Mutating a minibinder against a VRR-NUC domain-containing protein

The target is a VRR-NUC domain-containing protein from Micrococcaceae, possibly one domain of a larger chain. Its binding site combines helices, strands and loops, offering hydrophobic side chains, accessible backbone and several acidic residues.

Target sequence: MPKLPVESEEIVMRRITSHLQSHWPNALYHVDFGSGANLTKAQAGKQIMLNGRRGHPDIVIYEVRGSFAGLAIEVKRESERIYKRDGTPVTEHVGEQMKYLGEMAARGWYAVFGVGAPDCIQLIDDYLGGKLEPESDQD

Starting sequence of the 81-residue minibinder: MSKTIEGNLKLVKLFYKRSKDPKNRGKVLMNGKFALIALIEKVKSKELKELLKKYLKNPSKYSDEEIVEIVTKLVKEFEKQ

Structure prediction before any mutation:
């Protein structure tokens, strides 16, 4: 059986949501997958107009933990580059994603990039399992 | 101190602590940016705000000692409030 050399975005997302469903079956979440992929120009224009902003994260978990209102993850494949050498986003789109994550953090969300399914799964487990609040070291 | 500030300060401290592991440094510094972005709006010190803006443009240019200094100043800024 040939090895998949690069995981598709769909495969990455399926691994993440399968983990959520099996390990955290009561966690409320939303996945924004494939938006714009099969839309006509008119449909895409309407969606942008209605949302008012670009860059909404791919995964949102509506579970309060500690000081956080929820978890927001922008999913990147391991092959994707996020920053140029000078530290600026590689594309305008990545810059919009970064701005959105920053806006969510300012509103009390734990907001991050997740790189590949294992990284995203670890981020989810750490958040939902309360591991962002280490016991004695938080003092 | 608001819950949003409290949460983002905890993330900054946690991400700095985790950045000491070379395996995690790049990802952790990248994700630490969002907590700093959330805090910078509420920083009153103009000097600290300017320092944070420079840091956020390219965190990898900064040594561990410089990052400790930035995190320390940031914690002090909000603990005065």
């Amino acid at each position: 059986m040939p090895k998949l050399p690069v995981e598709s975005e769909e495969i990455v997302m399926r691994r993440i949501t399968s983990h959520l469903q099996s390990h955290w079956p009561n966690a409320l979440y939303h996945v924004d997958f494939g938006s714009g992929a099969n839309l006509t120009k008119a449909q895409a224009g309407k969606q942008i107009m209605l949302n008012g902003r670009r860059g909404h994260p791919d995964i949102v978990i509506y579970e309060v933990r500690g000081s956080f209102a929820g978890l927001a993850i922008e999913v990147k494949r391991e092959s994707e580059r996020i920053y140029k050498r000078d530290g600026t986003p590689v594309t305008e789109h990545v810059g919009e994603q970064m701005k959105y994550l920053g806006e969510m953090a300012a509103r009390g969300w734990y907001a991050v990039f997740g790189v590949g399914a294992p990284d995203c799964i670890q981020l989810i487990d750490d958040y939902l399992g309360g591991k962002l609040e280490p016991e004695s070291d938080q003092d | 101190m608001s819950k949003t500030i409290e949460g983002n300060l905890k993330l900054v401290k946690l991400f700095y602590k985790r950045s000491k592991d070379p395996k995690n440094r790049g990802k952790v510094l990248m994700n630490g940016k969002f907590a700093l972005i959330a805090l910078i709006e509420k920083v009153k010190s103009k000097e600290l705000k300017e320092l944070l803006k420079k840091y956020l443009k390219n965190p990898s240019k900064y040594s561990d000692e410089e990052i400790v200094e930035i995190v320390t100043k940031l914690v002090k800024e909000f603990e005065k409030q």

Every structure and binding effect described here is predicted by computation, not measured. Mutations always refer to the binder, and each candidate is made from, and compared with, the best design so far.

What does p.Leu11Lys + p.Leu14Lys do in helix 1? Predicted binding is greatly reduced. Binder Leu11 originally rests against target Phe68 and Tyr110, and Leu14 against target Leu132. The lysines gain a hydrogen bond to the target's Ala111 backbone and a salt bridge to its Asp126, but lose Phe68 and Leu132 as the binder shifts. Polar contacts seem a poor exchange for this hydrophobic packing.

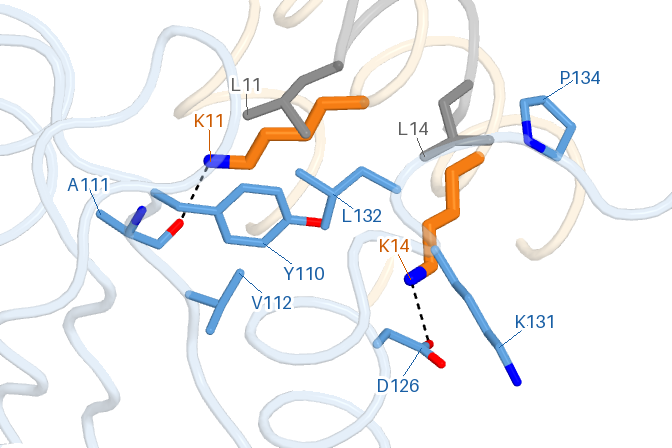
The p.Leu11Lys + p.Leu14Lys mutations near target Tyr110, Asp126 and Leu132, with old side chains gray, new ones orange and target residues blue. Throughout, dashed lines are the polar contacts of just the one model drawn; the discussion ignores those that don't recur across predictions.

How does p.Lys10Glu + p.Asn31Met fare? Predicted affinity falls sharply. Beforehand, binder Lys10 in helix 1 pairs with target Glu133, and binder Asn31 in helix 2 hydrogen-bonds to the target's Phe113 backbone. Methionine lacks the amide suited to that bond, but this candidate cannot be placed reliably, so the cause is uncertain.

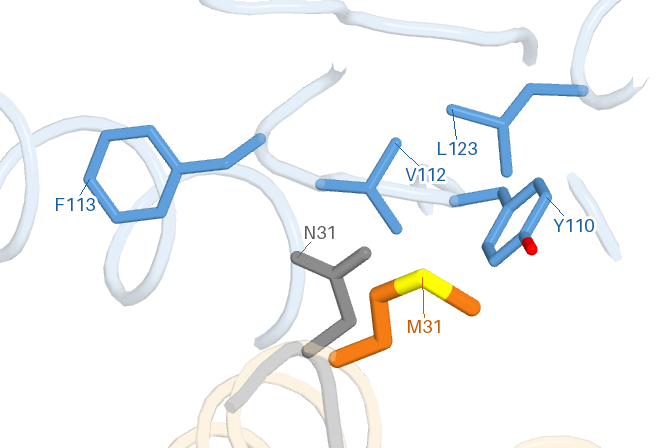
The p.Asn31Met mutation, laid onto the earlier pose, near target Val112 and Phe113.

What follows from p.Lys33Tyr in helix 2? The predicted effect is negative. The side chain switches from target Tyr83 to Met98, and binder Leu14 loses target Leu132. A rigid ring may fit here less easily than flexible lysine.

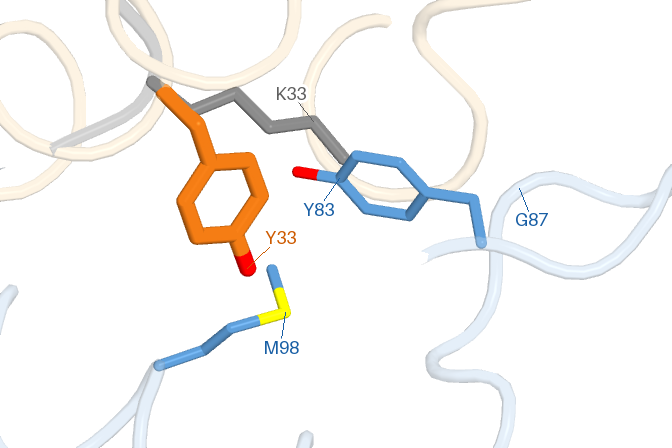
The p.Lys33Tyr mutation with target Tyr83, Gly87 and Met98.

What happens with p.Phe34Met + p.Ala38Gln in helix 2? Predicted binding is essentially unchanged. Methionine keeps target Met98, Leu101 and Phe113, loses Val112 and adds a backbone hydrogen bond to Tyr83. Glutamine trades target Ala105 and Ala106 for Gly102 and a bond to the Met98 backbone. The binder shifts, and gains apparently offset losses, so the starting design stays.

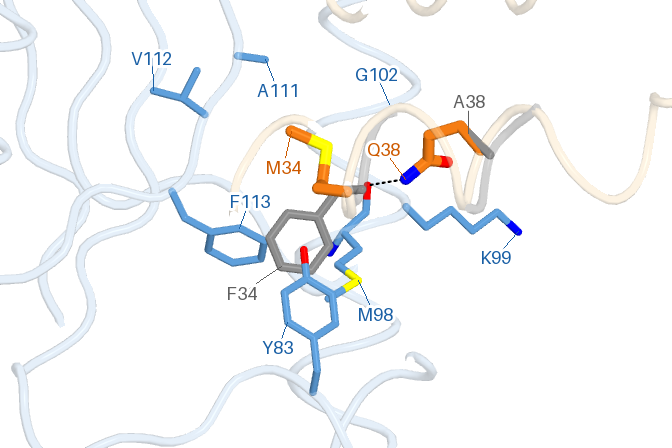
The p.Phe34Met + p.Ala38Gln mutations near target Met98, Gly102 and Phe113, with the old binder laid onto the new pose.

And p.Ala38Val alone? It is predicted to impair binding. Valine keeps target Ala105 but loses Ala106, while binder Thr4 loses its packing and binder Asn8 its hydrogen bond to the target's Ala105 backbone. Branching close to the backbone may sit awkwardly against this target helix.

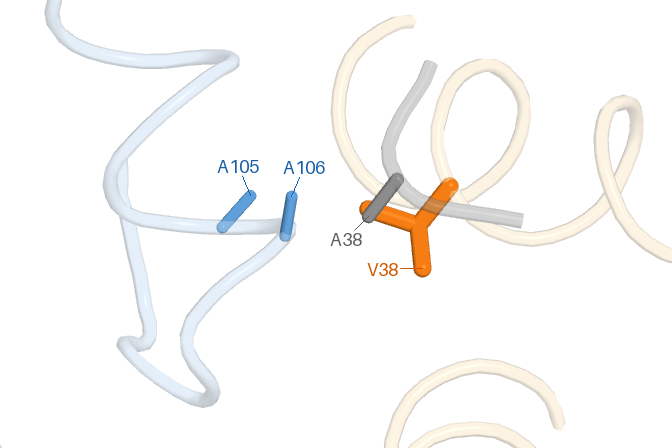
The p.Ala38Val mutation beside target Ala105 and Ala106.

What is the effect of p.Lys27Ala + p.Glu41Leu in helix 2? Predicted binding is much reduced. Binder Lys27 starts against target Asp119, whereas binder Glu41 has no consistent partner. Removing a positive charge near an acid could matter, but no dependable arrangement emerges, and neither mutation can be singled out.

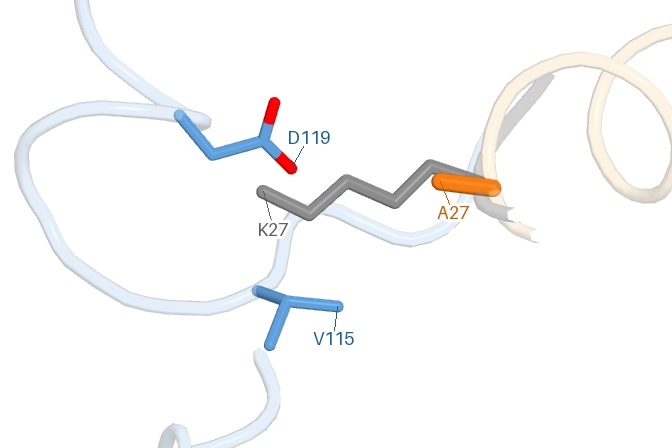
The p.Lys27Ala mutation, laid onto the earlier pose, near target Val115 and Asp119.

How does helix 1 take p.Leu11His? The predicted effect is strongly negative. Histidine retains target Phe68 and Tyr110, adds Ala105 and hydrogen-bonds to the Trp109 and Ala111 backbone, while binder Ile37 loses target Gly102. As with lysine, burying a polar group here probably costs more than new bonds repay.

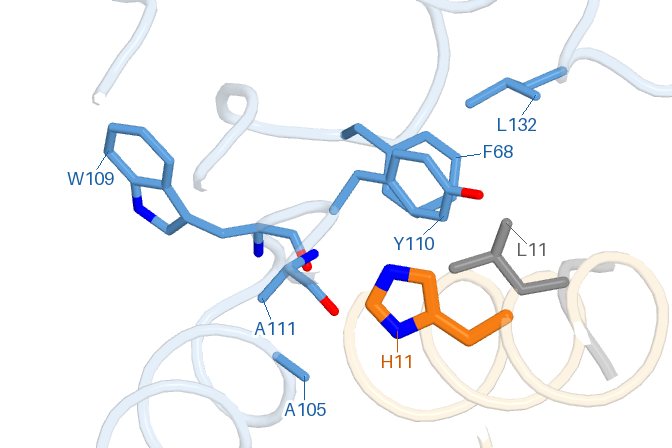
The p.Leu11His mutation among target Phe68, Trp109, Tyr110 and Ala111.

What does p.Gly26Asp do in helix 2? Predicted binding is improved, making this the best design so far. Neither residue steadily touches the target. Binder Asn58 gains target Gly87 and binder Ile37 loses target Gly102, which does not clearly explain the result. Replacing flexible glycine might steady the helix.

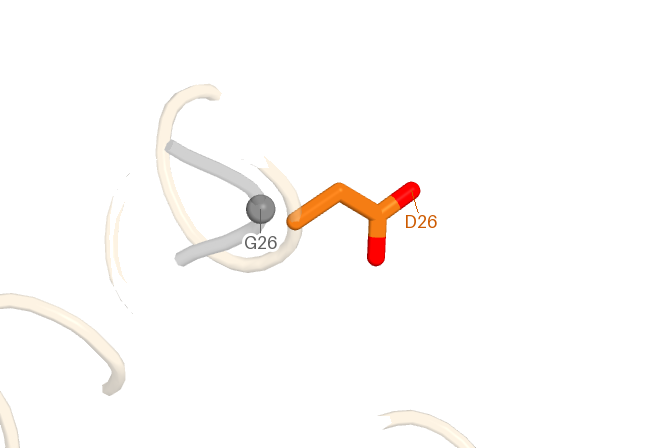
The p.Gly26Asp mutation, with no target residue close enough to draw.

What comes of p.Ala35Pro + p.Ser60Phe? Predicted affinity rises, and both mutations are carried forward. In a binder loop, Phe60 reaches target Tyr83 where serine had no regular contact. In helix 2, proline gives up a faint contact with target Ala105, and binder Ile37 regains target Gly102. Aromatic packing is a plausible contributor, though proline may also matter.

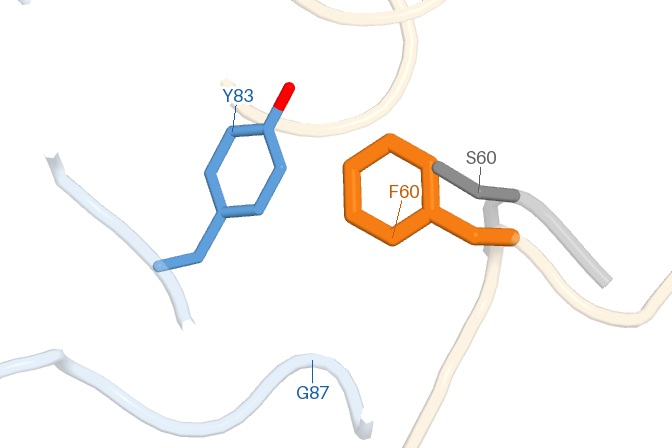
The p.Ser60Phe mutation beside target Tyr83 and Gly87.

How does p.Lys10Asn + p.Asn31Ile compare? It is predicted to impair binding severely. Binder Lys10 previously meets target Glu133 and Pro134, and binder Asn31 bonds to the target's Phe113 backbone. Isoleucine's side chain cannot hydrogen-bond, which again casts suspicion on position 31, but the new complex is too uncertain to interpret.

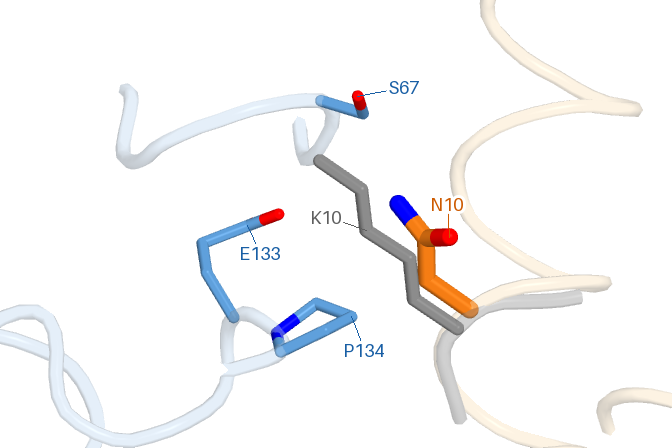
The p.Lys10Asn mutation with target Ser67, Glu133 and Pro134.

What about p.Ile37Leu + p.Phe60Glu, in helix 2 and the loop? Predicted binding is about the same, and neither is kept. Position 37 loses target Gly102, position 60 loses target Tyr83, and binder Asn58 releases target Asp86. Binder Met30 gains target Val115, but the contacts do not explain why the losses cost so little.

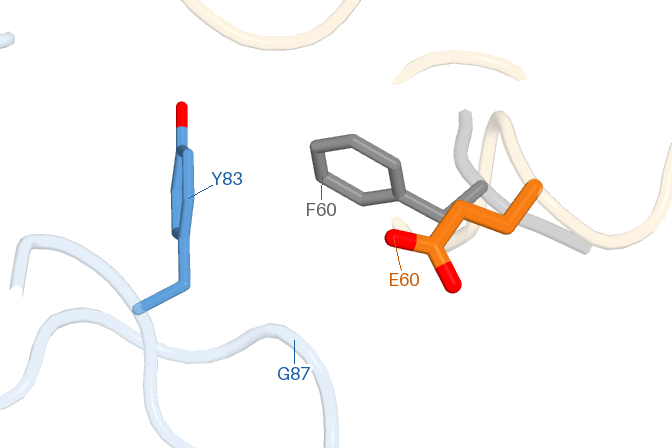
The p.Phe60Glu mutation near target Tyr83 and Gly87.

What results from p.Lys10Val + p.Met30Ile, in helices 1 and 2? The predicted effect is positive, and both join the best design so far. Valine keeps target Pro134 without the Glu133 salt bridge, suggesting that bridge is dispensable. Isoleucine keeps target Tyr83 and Phe113 and swaps Ile82 for Gly87, while binder Asp26 now meets Tyr83 too. Compact hydrophobic side chains may suit these spots, though their contributions cannot be separated.

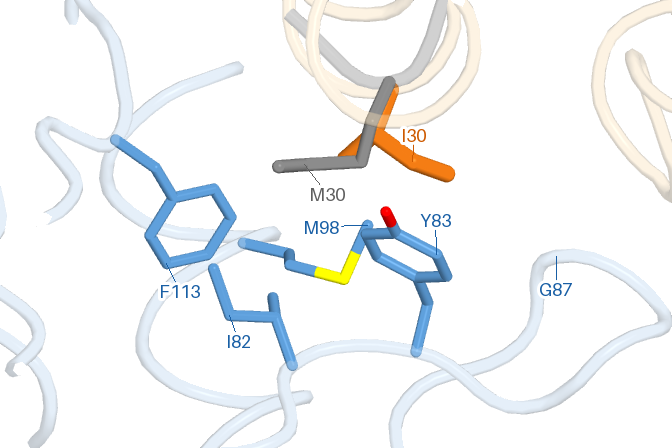
The p.Met30Ile mutation among target Ile82, Tyr83, Gly87 and Phe113.

How does p.Lys27Val + p.Phe60Trp perform? Predicted affinity falls. Binder Lys27 now lies against target Val115 and forms a salt bridge with Asp119; valine preserves only the packing. Tryptophan keeps target Tyr83 and Gly87 but loses phenylalanine's contact with Arg85. Either the missing charge or the larger ring could be responsible.

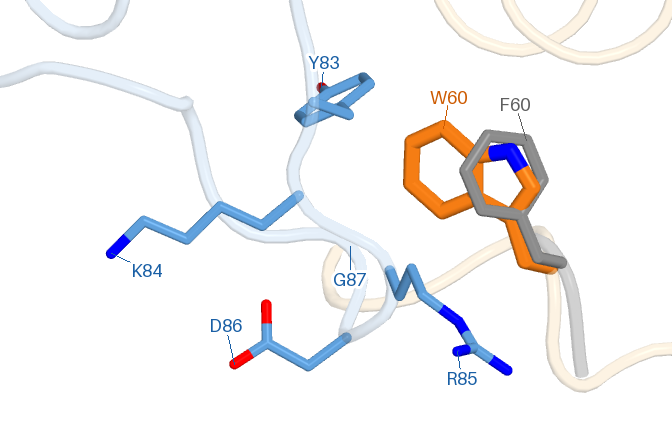
The p.Phe60Trp mutation beside target Tyr83, Arg85 and Gly87.

And p.Lys27His + p.Phe60Glu at the same positions? Predicted binding is sharply reduced. Histidine, usually uncharged, leaves target Val115 and Asp119 for Leu123, while glutamate holds none of the target loop around Tyr83. Since p.Phe60Glu is tolerated in an earlier candidate, histidine may bear more of the cost, although phenylalanine now has more contacts to lose.

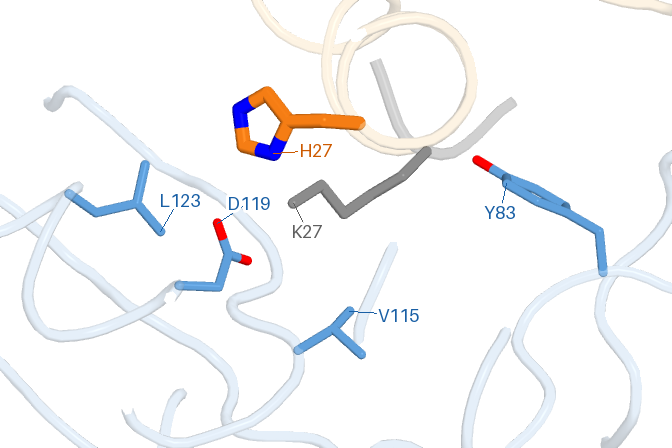
The p.Lys27His mutation with target Val115, Asp119 and Leu123.

What does p.Phe60Arg do by itself? This mutation is predicted to impair binding. Packing against target Tyr83, Arg85 and Gly87 gives way to a glancing contact with Lys84, and binder Asp26 and Asn58 also lose packing. In this design, phenylalanine seems to fit the target loop better than a flexible, charged chain.

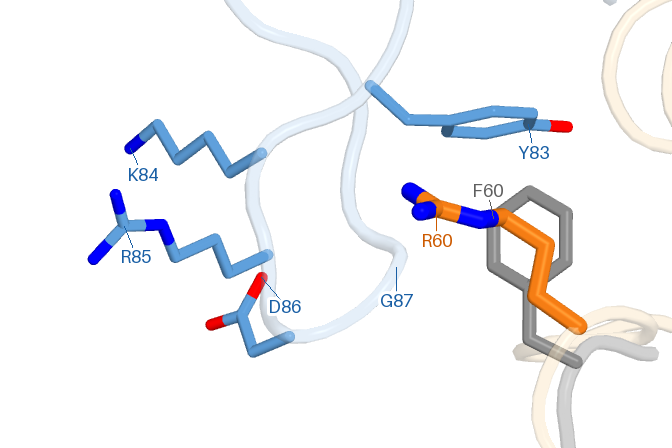
The p.Phe60Arg mutation near target Tyr83, Lys84 and Arg85.

Where does p.Lys3Met + p.Lys27Glu lead? Predicted binding is reduced. In helix 1, methionine firms up a marginal contact with target Ser67, but glutamate in helix 2 loses target Val115 and Asp119. The salt bridge from binder Arg18 to target Asp126 also disappears. Repulsion between the new glutamate and target Asp119 is a reasonable, unproven explanation.

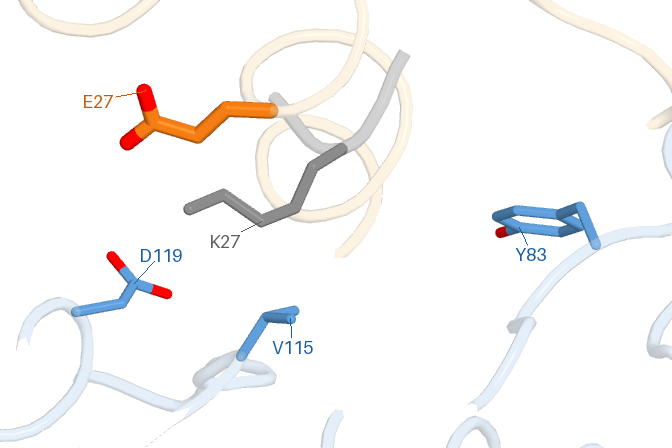
The p.Lys27Glu mutation with target Tyr83, Val115 and Asp119.

What is the outcome of p.Arg18Met + p.Phe34Leu? Predicted affinity falls steeply. Helix 1 loses its salt bridge to target Asp126. In helix 2, leucine keeps target Leu101 and Val112 but misses Met98, Gly102 and Phe113. Leucine may lack the reach of phenylalanine or methionine, though the lost charge could matter as much.

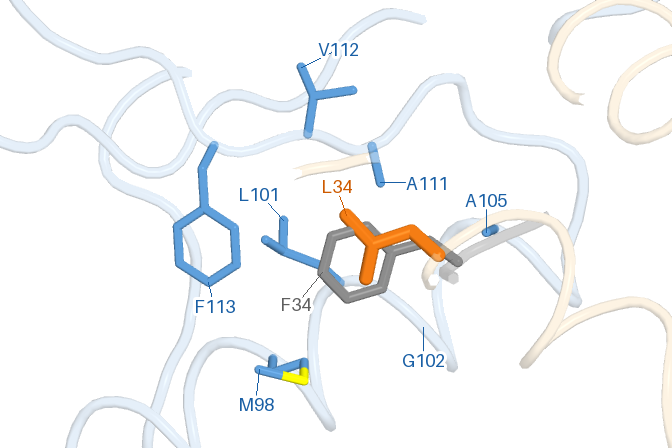
The p.Phe34Leu mutation among target Met98, Leu101, Val112 and Phe113.

How does p.Thr4Ala + p.Asn31Arg turn out? The predicted effect is large and negative. In helix 1, alanine only grazes target Gly108, where threonine sits snugly. Arginine preserves the bond to the target's Phe113 backbone and adds Leu123 and an Asp119 salt bridge, yet binder Asp26, Lys27 and Phe34 each lose packing. Its bulk may disturb these neighbors, but its effect is not isolated.

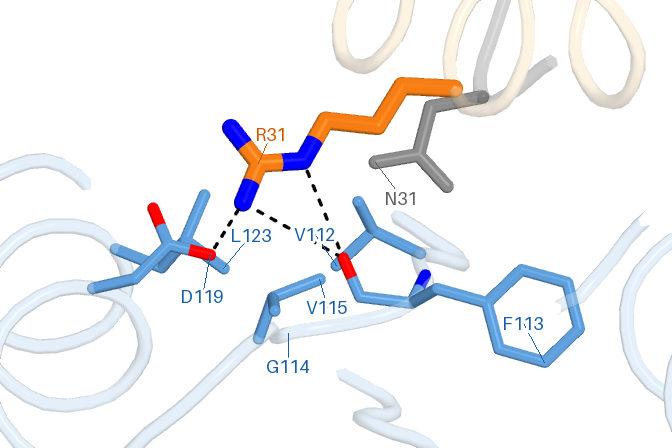
The p.Asn31Arg mutation near target Phe113, Asp119 and Leu123.

What does p.Glu6Lys do in helix 1? Predicted binding is practically unchanged, and the mutation is not retained. Both side chains skim target Ser67, lysine also brushes Glu133, and binder Val10 moves from target Pro134 to Glu133. This position seems too peripheral for charge reversal to count.

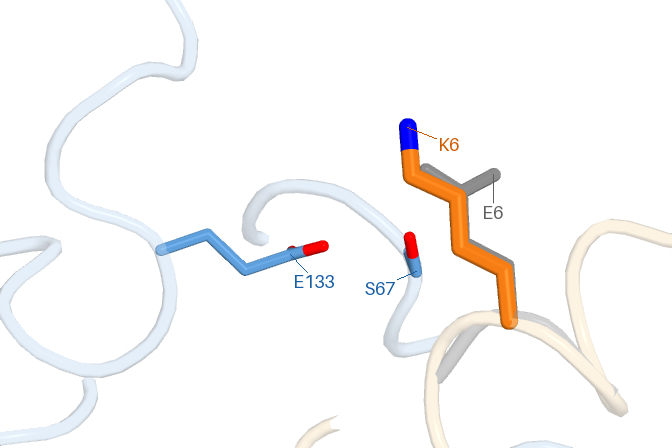
The p.Glu6Lys mutation beside target Ser67 and Glu133.

The best design overall carries p.Lys10Val + p.Gly26Asp + p.Met30Ile + p.Ala35Pro + p.Ser60Phe. Its predicted binding is greatly improved over the start, and its interface is modelled with confidence.

Final sequence: MSKTIEGNLVLVKLFYKRSKDPKNRDKVLINGKFPLIALIEKVKSKELKELLKKYLKNPFKYSDEEIVEIVTKLVKEFEKQ

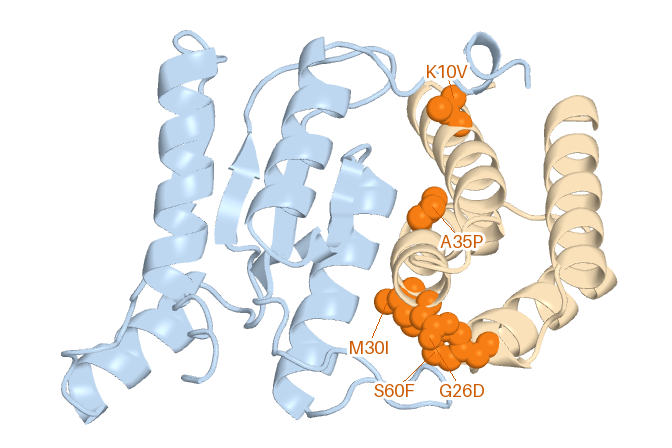
The final complex, with the target pale blue, the binder pale orange and side chains that differ from the start as orange spheres.

Against this target, the predictions favor a largely hydrophobic interface. Binder Leu11 and Phe15 cover the target patch around Tyr110, and binder Phe34 spans target Met98, Leu101, Val112 and Phe113, with methionine tolerated in one pairing. They also favor compact Val10 and Ile30 together, alanine over valine at binder position 38, and Phe60, introduced with Pro35, against the target's Tyr83 loop. Binder Asp26 helps for reasons that remain unclear.

The favored polar contacts join binder Asn8 and Asn31 to the target backbone, and binder Arg18 and Lys27 to target Asp126 and Asp119, respectively. Every candidate replacing Arg18, Lys27 or Asn31 has reduced predicted binding, although each carries a second mutation. The predictions also discourage polar residues at binder position 11, tyrosine at 33 and arginine at 60, and they give little reason to pursue new hydrogen bonds or salt bridges at the expense of existing packing.